The target is a bacterial DUF5615 domain-containing protein, possibly just one domain of it, and the starting design is an 81-residue minibinder.

Target sequence: MRFLVDAQLPPALARWLDVQGHEAKHVVDLDMAAASDASIWSRASEERAVIVTKDEDFAVWRTAVDGPVPVIVWLRFGNTRRSELLRRFEVLLPQIMSAMDAGETLIEIE

Starting design: QYRMKELEKLYSKLEEIVKELKAKGIKAKLRHLKGGVIQLSIARNGIIVSVLARLKTSVEEEVKRVKREIERFVKSLIASQ

A model of the two together, with the target as the first chain:
Amino acid sequence: MRFLVDAQLPPALARWLDVQGHEAKHVVDLDMAAASDASIWSRASEERAVIVTKDEDFAVWRTAVDGPVPVIVWLRFGNTRRSELLRRFEVLLPQIMSAMDAGETLIEIE
Amino acid sequence: QYRMKELEKLYSKLEEIVKELKAKGIKAKLRHLKGGVIQLSIARNGIIVSVLARLKTSVEEEVKRVKREIERFVKSLIASQ
Repeated sequence: MRFLVDAQLPPALARWLDVQGHEAKHVVDLDMAAASDASIWSRASEERAVIVTKDEDFAVWRTAVDGPVPVIVWLRFGNTRRSELLRRFEVLLPQIMSAMDAGETLIEIE
Repeated sequence: QYRMKELEKLYSKLEEIVKELKAKGIKAKLRHLKGGVIQLSIARNGIIVSVLARLKTSVEEEVKRVKREIERFVKSLIASQ
């Protein structure tokens, strides 16, 4: 899987996904740390990458677009330590992958 | 004002769908998001999947679309058991 991790999340999440055998980039890796949501969306669409974000705007944007949209993994919990974030992802990644395989395009973690 | 009344109507009709899902034992919630978007979410196995609704055409057409998406998801949920 390809992942694009938004600026609000630590680069360590992208590194961890990469270690798990996925192709993961953080927006900092692409000189996109200050990029607009539209630019991130366009990049993910072009690369068929899953957007990993805390930002509701990506979910809302999906409703304004006709046609295929990038898969969004939306983290809705508050600020957490980096290690706890990674642990939650480790526990839930199989379920996230299963939902994507089933055709779900908006997946949330609370 | 017209859009706000139509949005309230949409929300109310989606609440009926949530009640039906709950009656079947499915954990469902309804929530307002930014920009006049309504989220119908279903929780399972530690993740949440959802259908987003917005007034693009009519309340009736949007309710019909949402029902179709919910049916697809519920079918997928049962198959993954």

The binder lays three strands against the target. Its third strand pairs backbone to backbone with the target strand carrying E108, while its first reaches target E56, V60 and W74. Every structure and every effect on binding described here is predicted by computation, not measured. Each design is compared with the parent sequence, meaning the best one so far.

Q: In the binder's third strand, I48 pairs with the backbone of target E108 and rests against E108 and E110, while V49 touches target E104. What does I48F+V49I do?

A: Predicted affinity rises, and this design becomes the parent sequence. Both larger side chains keep the same partners. Elsewhere, binder S41 gains a hydrogen bond to target E108, and binder R44 reaches target S98 and A99. The strand may sit more snugly, though neither substitution can be credited alone.

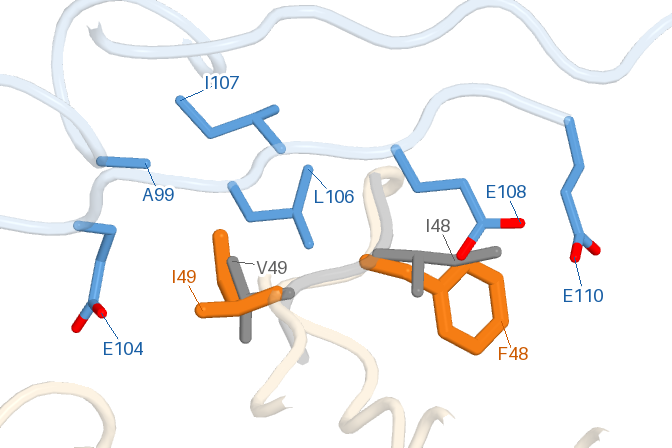
I48F+V49I near target E104, E108 and E110, with old side chains gray, new ones orange and target residues blue. Each close-up shows one of several predicted models, with close polar atoms joined by dashes; the text follows the consensus of the predictions, so the two can differ.

Q: Binder Q39, in the second strand, hydrogen-bonds to target E108 in the parent sequence. What happens with Q39N?

A: The substitution is predicted to improve binding and is carried forward. N39 hydrogen-bonds to both target R76 and E108, and binder I47 and S50 gain contacts with target I109 and E108, respectively. The shorter amide probably fits better between the two charged side chains.

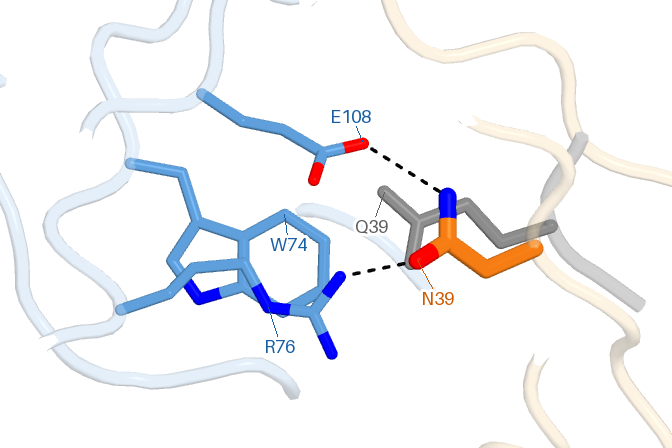
Q39N with target W74, R76 and E108.

Q: Binder I47, in the third strand, nestles against target L92, Q95, I96, I107 and I109. How does I47K fare?

A: Predicted affinity falls sharply, and the parent sequence stays. The model cannot place this binder with confidence, so there are no new contacts to read. A likely cause is the cost of burying a charge in a largely hydrophobic patch.

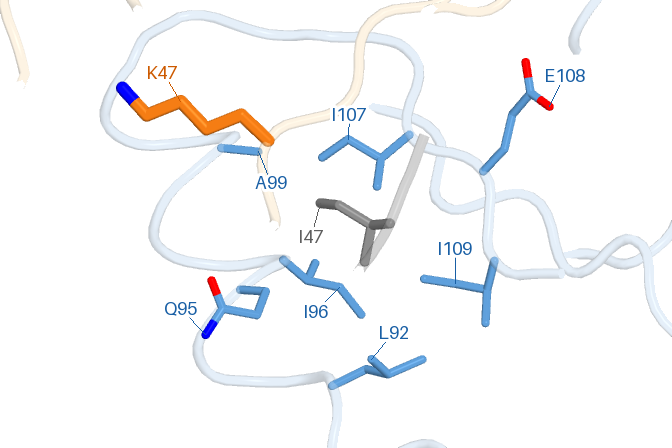
I47K laid onto the parent's pose, among target L92, I96, I107 and I109.

Q: Binder R44, in the second strand, hydrogen-bonds to target S98. Binder S50, in the third, pairs with the backbone of target L106 and hydrogen-bonds to E108. What follows from R44V+S50W?

A: The predicted effect is strongly negative, and both are dropped. V44 makes no lasting contact. W50 reaches target A59, T63, W74 and L106 and still bonds to E108, but the backbone pairing with L106 is gone and the binder shifts. The large ring may wedge the strands apart, although losing the arginine could also matter.

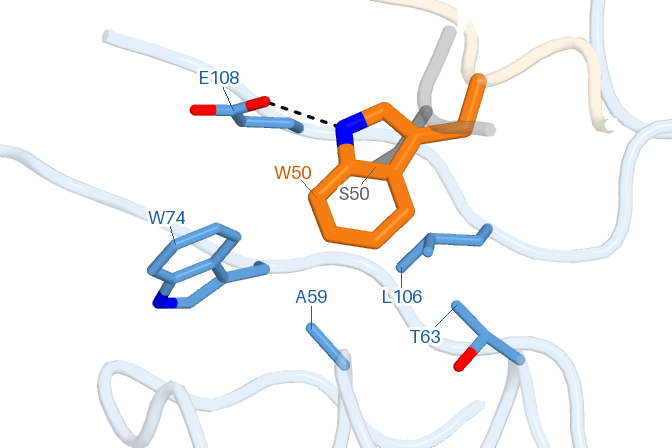
S50W with target A59, T63, W74, L106 and E108.

Q: Binder K34, in the first strand, makes a backbone hydrogen bond to target E56 and a salt bridge with D57. Binder I47 occupies the patch around target I96. What about K34L+I47A?

A: This design is far less likely to bind, by the model, and is discarded. No reliable pose emerges. Leucine cannot form the salt bridge and alanine would leave the hydrophobic patch mostly unfilled, so either or both could be responsible.

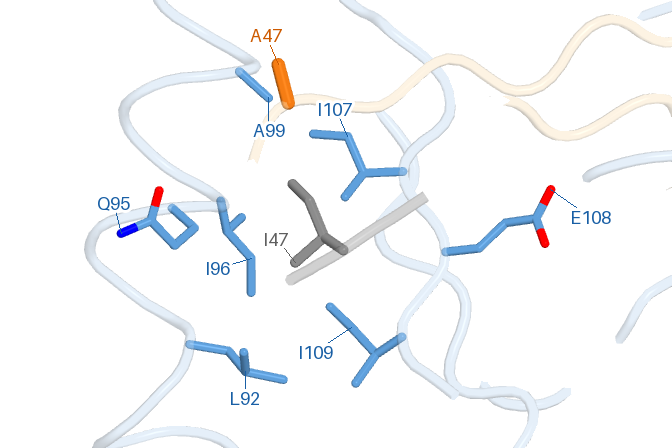
I47A laid onto the parent's pose, beside target L92, I96, I107 and I109.

Q: Binder L33, in the first strand, touches target E56, V60 and W74. Binder L52, in the third, touches target A59, T63 and L106. What comes of L33V+L52I?

A: The pair is expected to reduce affinity, so both leucines stay. V33 retains only target E56, and I52 loses target A59. Several polar links also disappear, including binder N39's bond to target R76. Side chains that branch close to the backbone may lack the reach needed here.

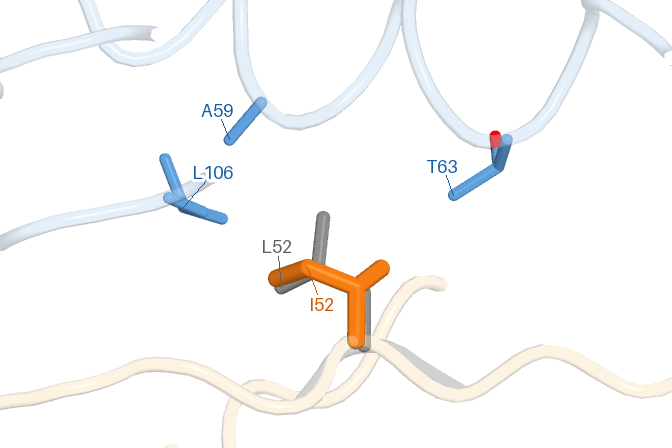
L52I with target A59, T63 and L106.

Q: In the first strand, binder R31 forms salt bridges with target E108 and E110 but lies near the like-charged target R76. Binder K34 pairs with target D57. What is the effect of R31M+K34Q?

A: Predicted affinity falls, and the parent sequence is retained. M31 still rests on target R76 and Q34 hydrogen-bonds to target E56, but the salt bridges vanish, as does binder N39's bond to R76. Relief from repulsion apparently does not repay the lost attractions.

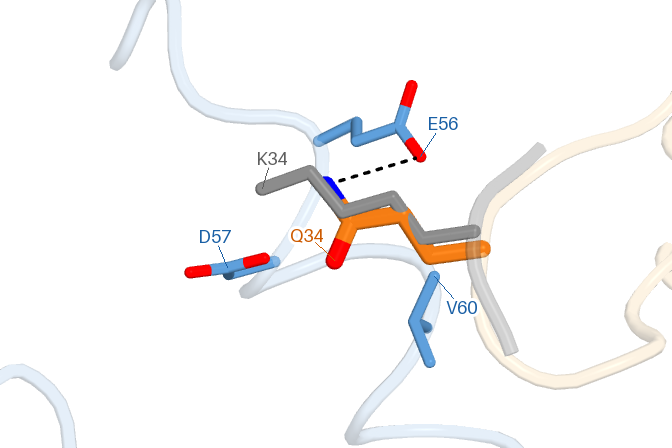
K34Q with target E56, D57 and V60.

Q: Binder N39 links target R76 and E108 through hydrogen bonds. How does N39L compare?

A: It is predicted to impair binding and is not kept. L39 lies against target W74 and E108 without either hydrogen bond, and binder R31 loses its salt bridge to E108. Leucine resembles asparagine in shape, which suggests that the polar amide is what this site rewards.

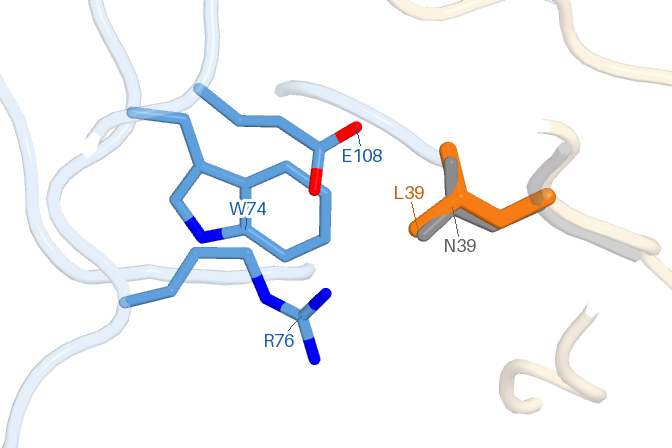
N39L with target W74, R76 and E108.

Q: Binder S50 pairs with the backbone of target L106, touches L106 and E108, and hydrogen-bonds to E108. What does S50G do?

A: The substitution is expected to enhance affinity, and it joins the parent sequence. G50 keeps only the backbone pairing, while binder L52 gains contact with target R62. Removing the side chain may let the surfaces settle closer, a reading consistent with the tryptophan design.

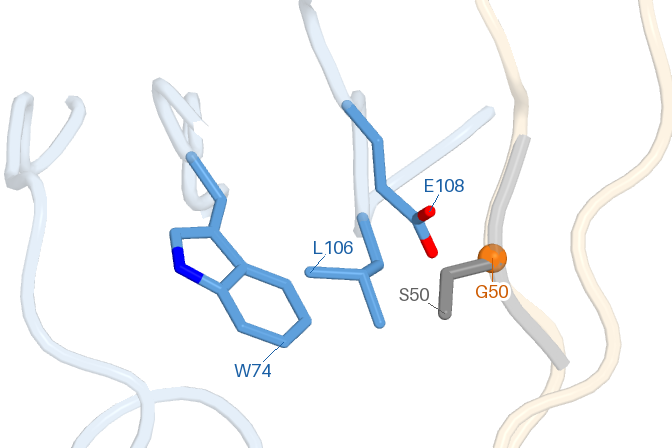
S50G with target W74, L106 and E108.

Q: Binder S76, in the second helix, only grazes target A102. What happens with S76Q?

A: Predicted affinity is essentially unchanged, so serine stays. Q76 rests on target A102 and hydrogen-bonds to its backbone. At the rim of the interface, such a bond may merely replace one with water.

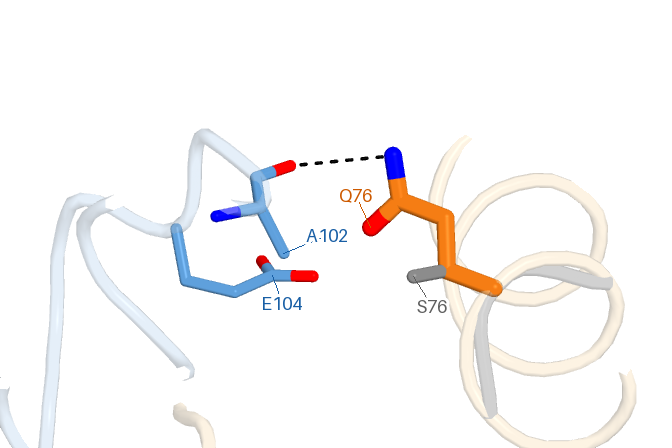
Binder S76Q with target A102 and E104.

Q: Binder S76 still has just that light contact with target A102. What does S76F do?

A: The predicted effect is negative, and the substitution is dropped. F76 leans on target A102, while binder R44 loses contact with target A99. A rigid ring may crowd this edge where flexible glutamine can adapt.

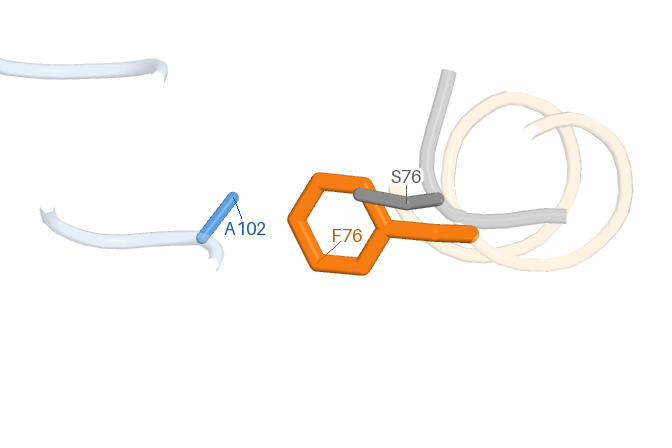
Binder S76F with target A102.

Q: Binder K29, in the first strand, forms a salt bridge with target E110, and binder G50 pairs with the backbone of target L106. How does K29R+G50K fare?

A: Predicted affinity falls steeply, leaving the parent sequence in place. The model finds no dependable arrangement of the complex. Since arginine preserves the charge at 29, suspicion rests on a long lysine at the apparently cramped position 50, though this design does not separate the two.

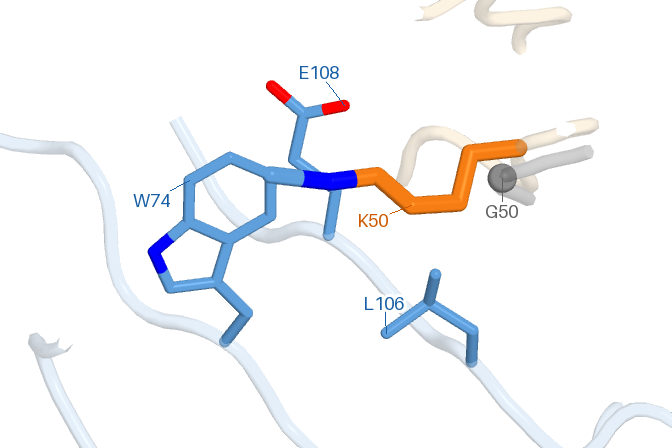
G50K with target W74, L106 and E108.

Q: Binder L33 sits against target E56, V60 and W74, and binder R54, in a loop, touches target T63. What results from L33Y+R54Q?

A: By the model, this design is less likely to bind, and it is set aside. Y33 keeps leucine's partners and adds a hydrogen bond to target R76, while Q54 bonds to target T63. However, binder K34 loses its hold on target E56, and binder R31 its salt bridge to target E108. The ring may displace the first strand, but the substitution at 54 could contribute.

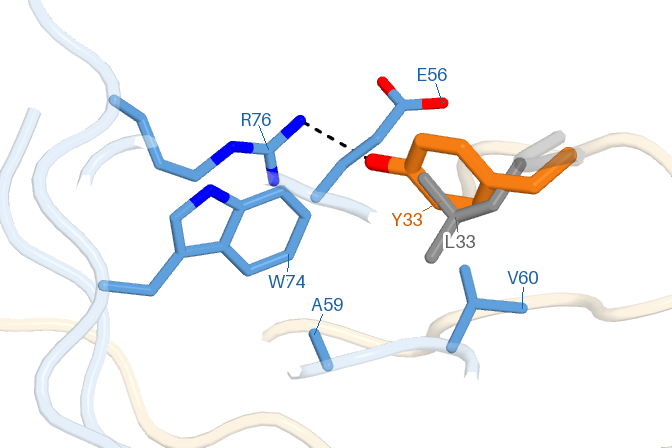
L33Y with target E56, V60, W74 and R76.

Q: Binder R44 hydrogen-bonds to target S98 and touches A99, while binder G46, in the adjoining loop, brushes target L92. What does R44I+G46V do?

A: The combination is predicted to impair binding, and neither substitution is kept. I44 only skims target Q95. V46 contacts target L92 and makes a backbone hydrogen bond to Q95, but binder I47 loses L92. Valine may just take over its neighbour's contact, leaving the lost S98 bond uncompensated.

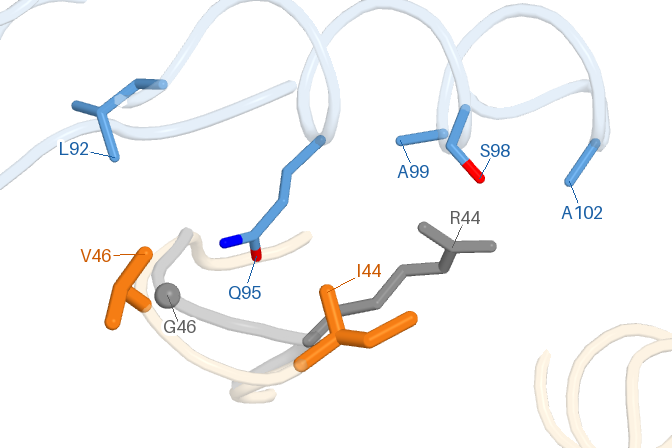
R44I+G46V with target L92, Q95, S98 and A99.

Q: Binder N45, in that same loop, rests on target Q95, and binder F73, in the second helix, is marginally in touch with target E104. What about N45G+F73V?

A: The predicted effect is positive, making this the new parent sequence. G45 and V73 have only faint contact with those partners. Binder G46 gains a backbone hydrogen bond to target Q95, while binder F48 stops packing against target E108. Glycine may ease the turn, but the contacts do not establish which substitution helps.

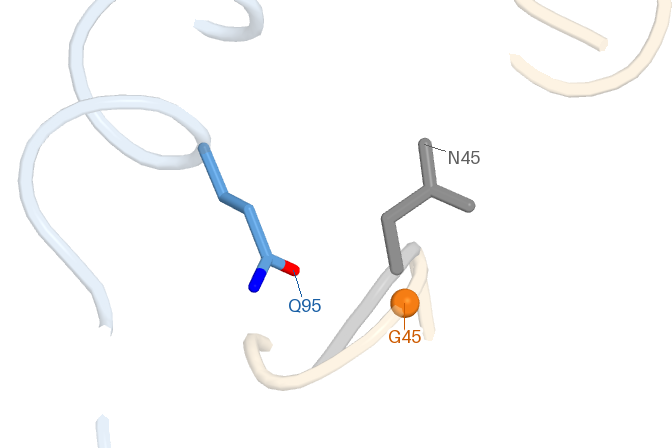
N45G with target Q95.

Q: Binder I47 contacts target L92, Q95, I96, I107 and I109. How does I47L compare?

A: Predicted affinity holds about level, and isoleucine is retained. L47 keeps those partners except I109, and binder F48 regains its packing against target E108. Considered with lysine and alanine, this suggests that hydrophobic bulk matters more than exact branching.

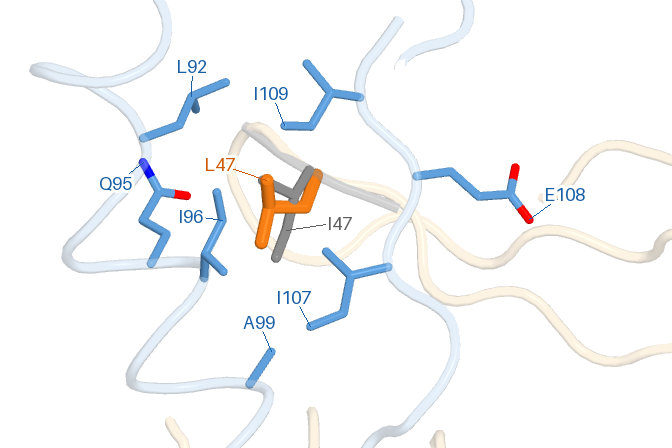
I47L among target L92, Q95, I96, I107 and I109.

Q: Binder L33 lies on target E56, V60 and W74. What happens with L33M?

A: The predicted effect is neutral, so the parent sequence stands. M33 loses target V60 but keeps E56 and W74. A flexible side chain of about leucine's size seems adequate, whereas the valine and tyrosine designs both scored below their parents in predicted binding.

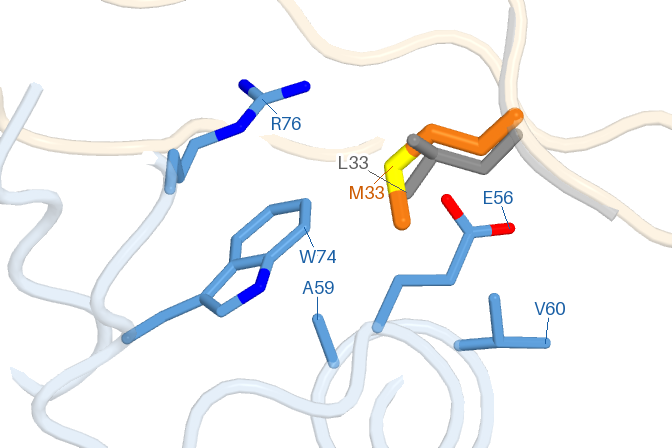
L33M with target E56, V60 and W74.

The best design overall carries Q39N+N45G+I48F+V49I+S50G+F73V. Its predicted binding is far better than that of the starting design, and its interface is modelled with confidence.

Final design: QYRMKELEKLYSKLEEIVKELKAKGIKAKLRHLKGGVINLSIARGGIFIGVLARLKTSVEEEVKRVKREIERVVKSLIASQ

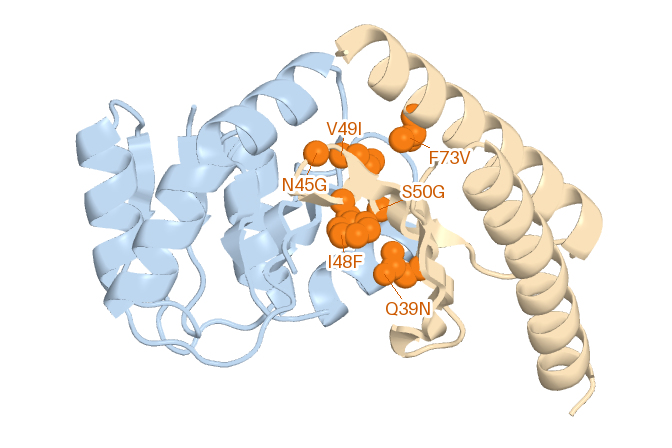
The final complex, with the target pale blue, the binder pale orange and side chains that differ from the start as orange spheres.

On this target, the predictions favor a binder strand paired with the backbones of target L106 and E108, with glycine at binder 50 and phenylalanine and isoleucine, tested only together, at 48 and 49. Binder 47 does best with isoleucine or leucine in the patch formed by target L92, I96 and I107. Leucine or methionine suits binder 33 against target W74, and leucine at binder 52 covers target A59, T63 and L106.

Around this core, the predictions favor polar partners: asparagine at binder 39 between target R76 and E108, positive charges at binder 31 and 34 facing the target's acidic residues, and arginine at binder 44 beside target S98. The evidence for those charges, and for glycine at binder 45, comes from paired substitutions. They argue against a charge or a very small side chain at binder 47, bulk at 50, a hydrophobic replacement at 39 and an aromatic ring at 76, and against adding contacts that disturb those already in place.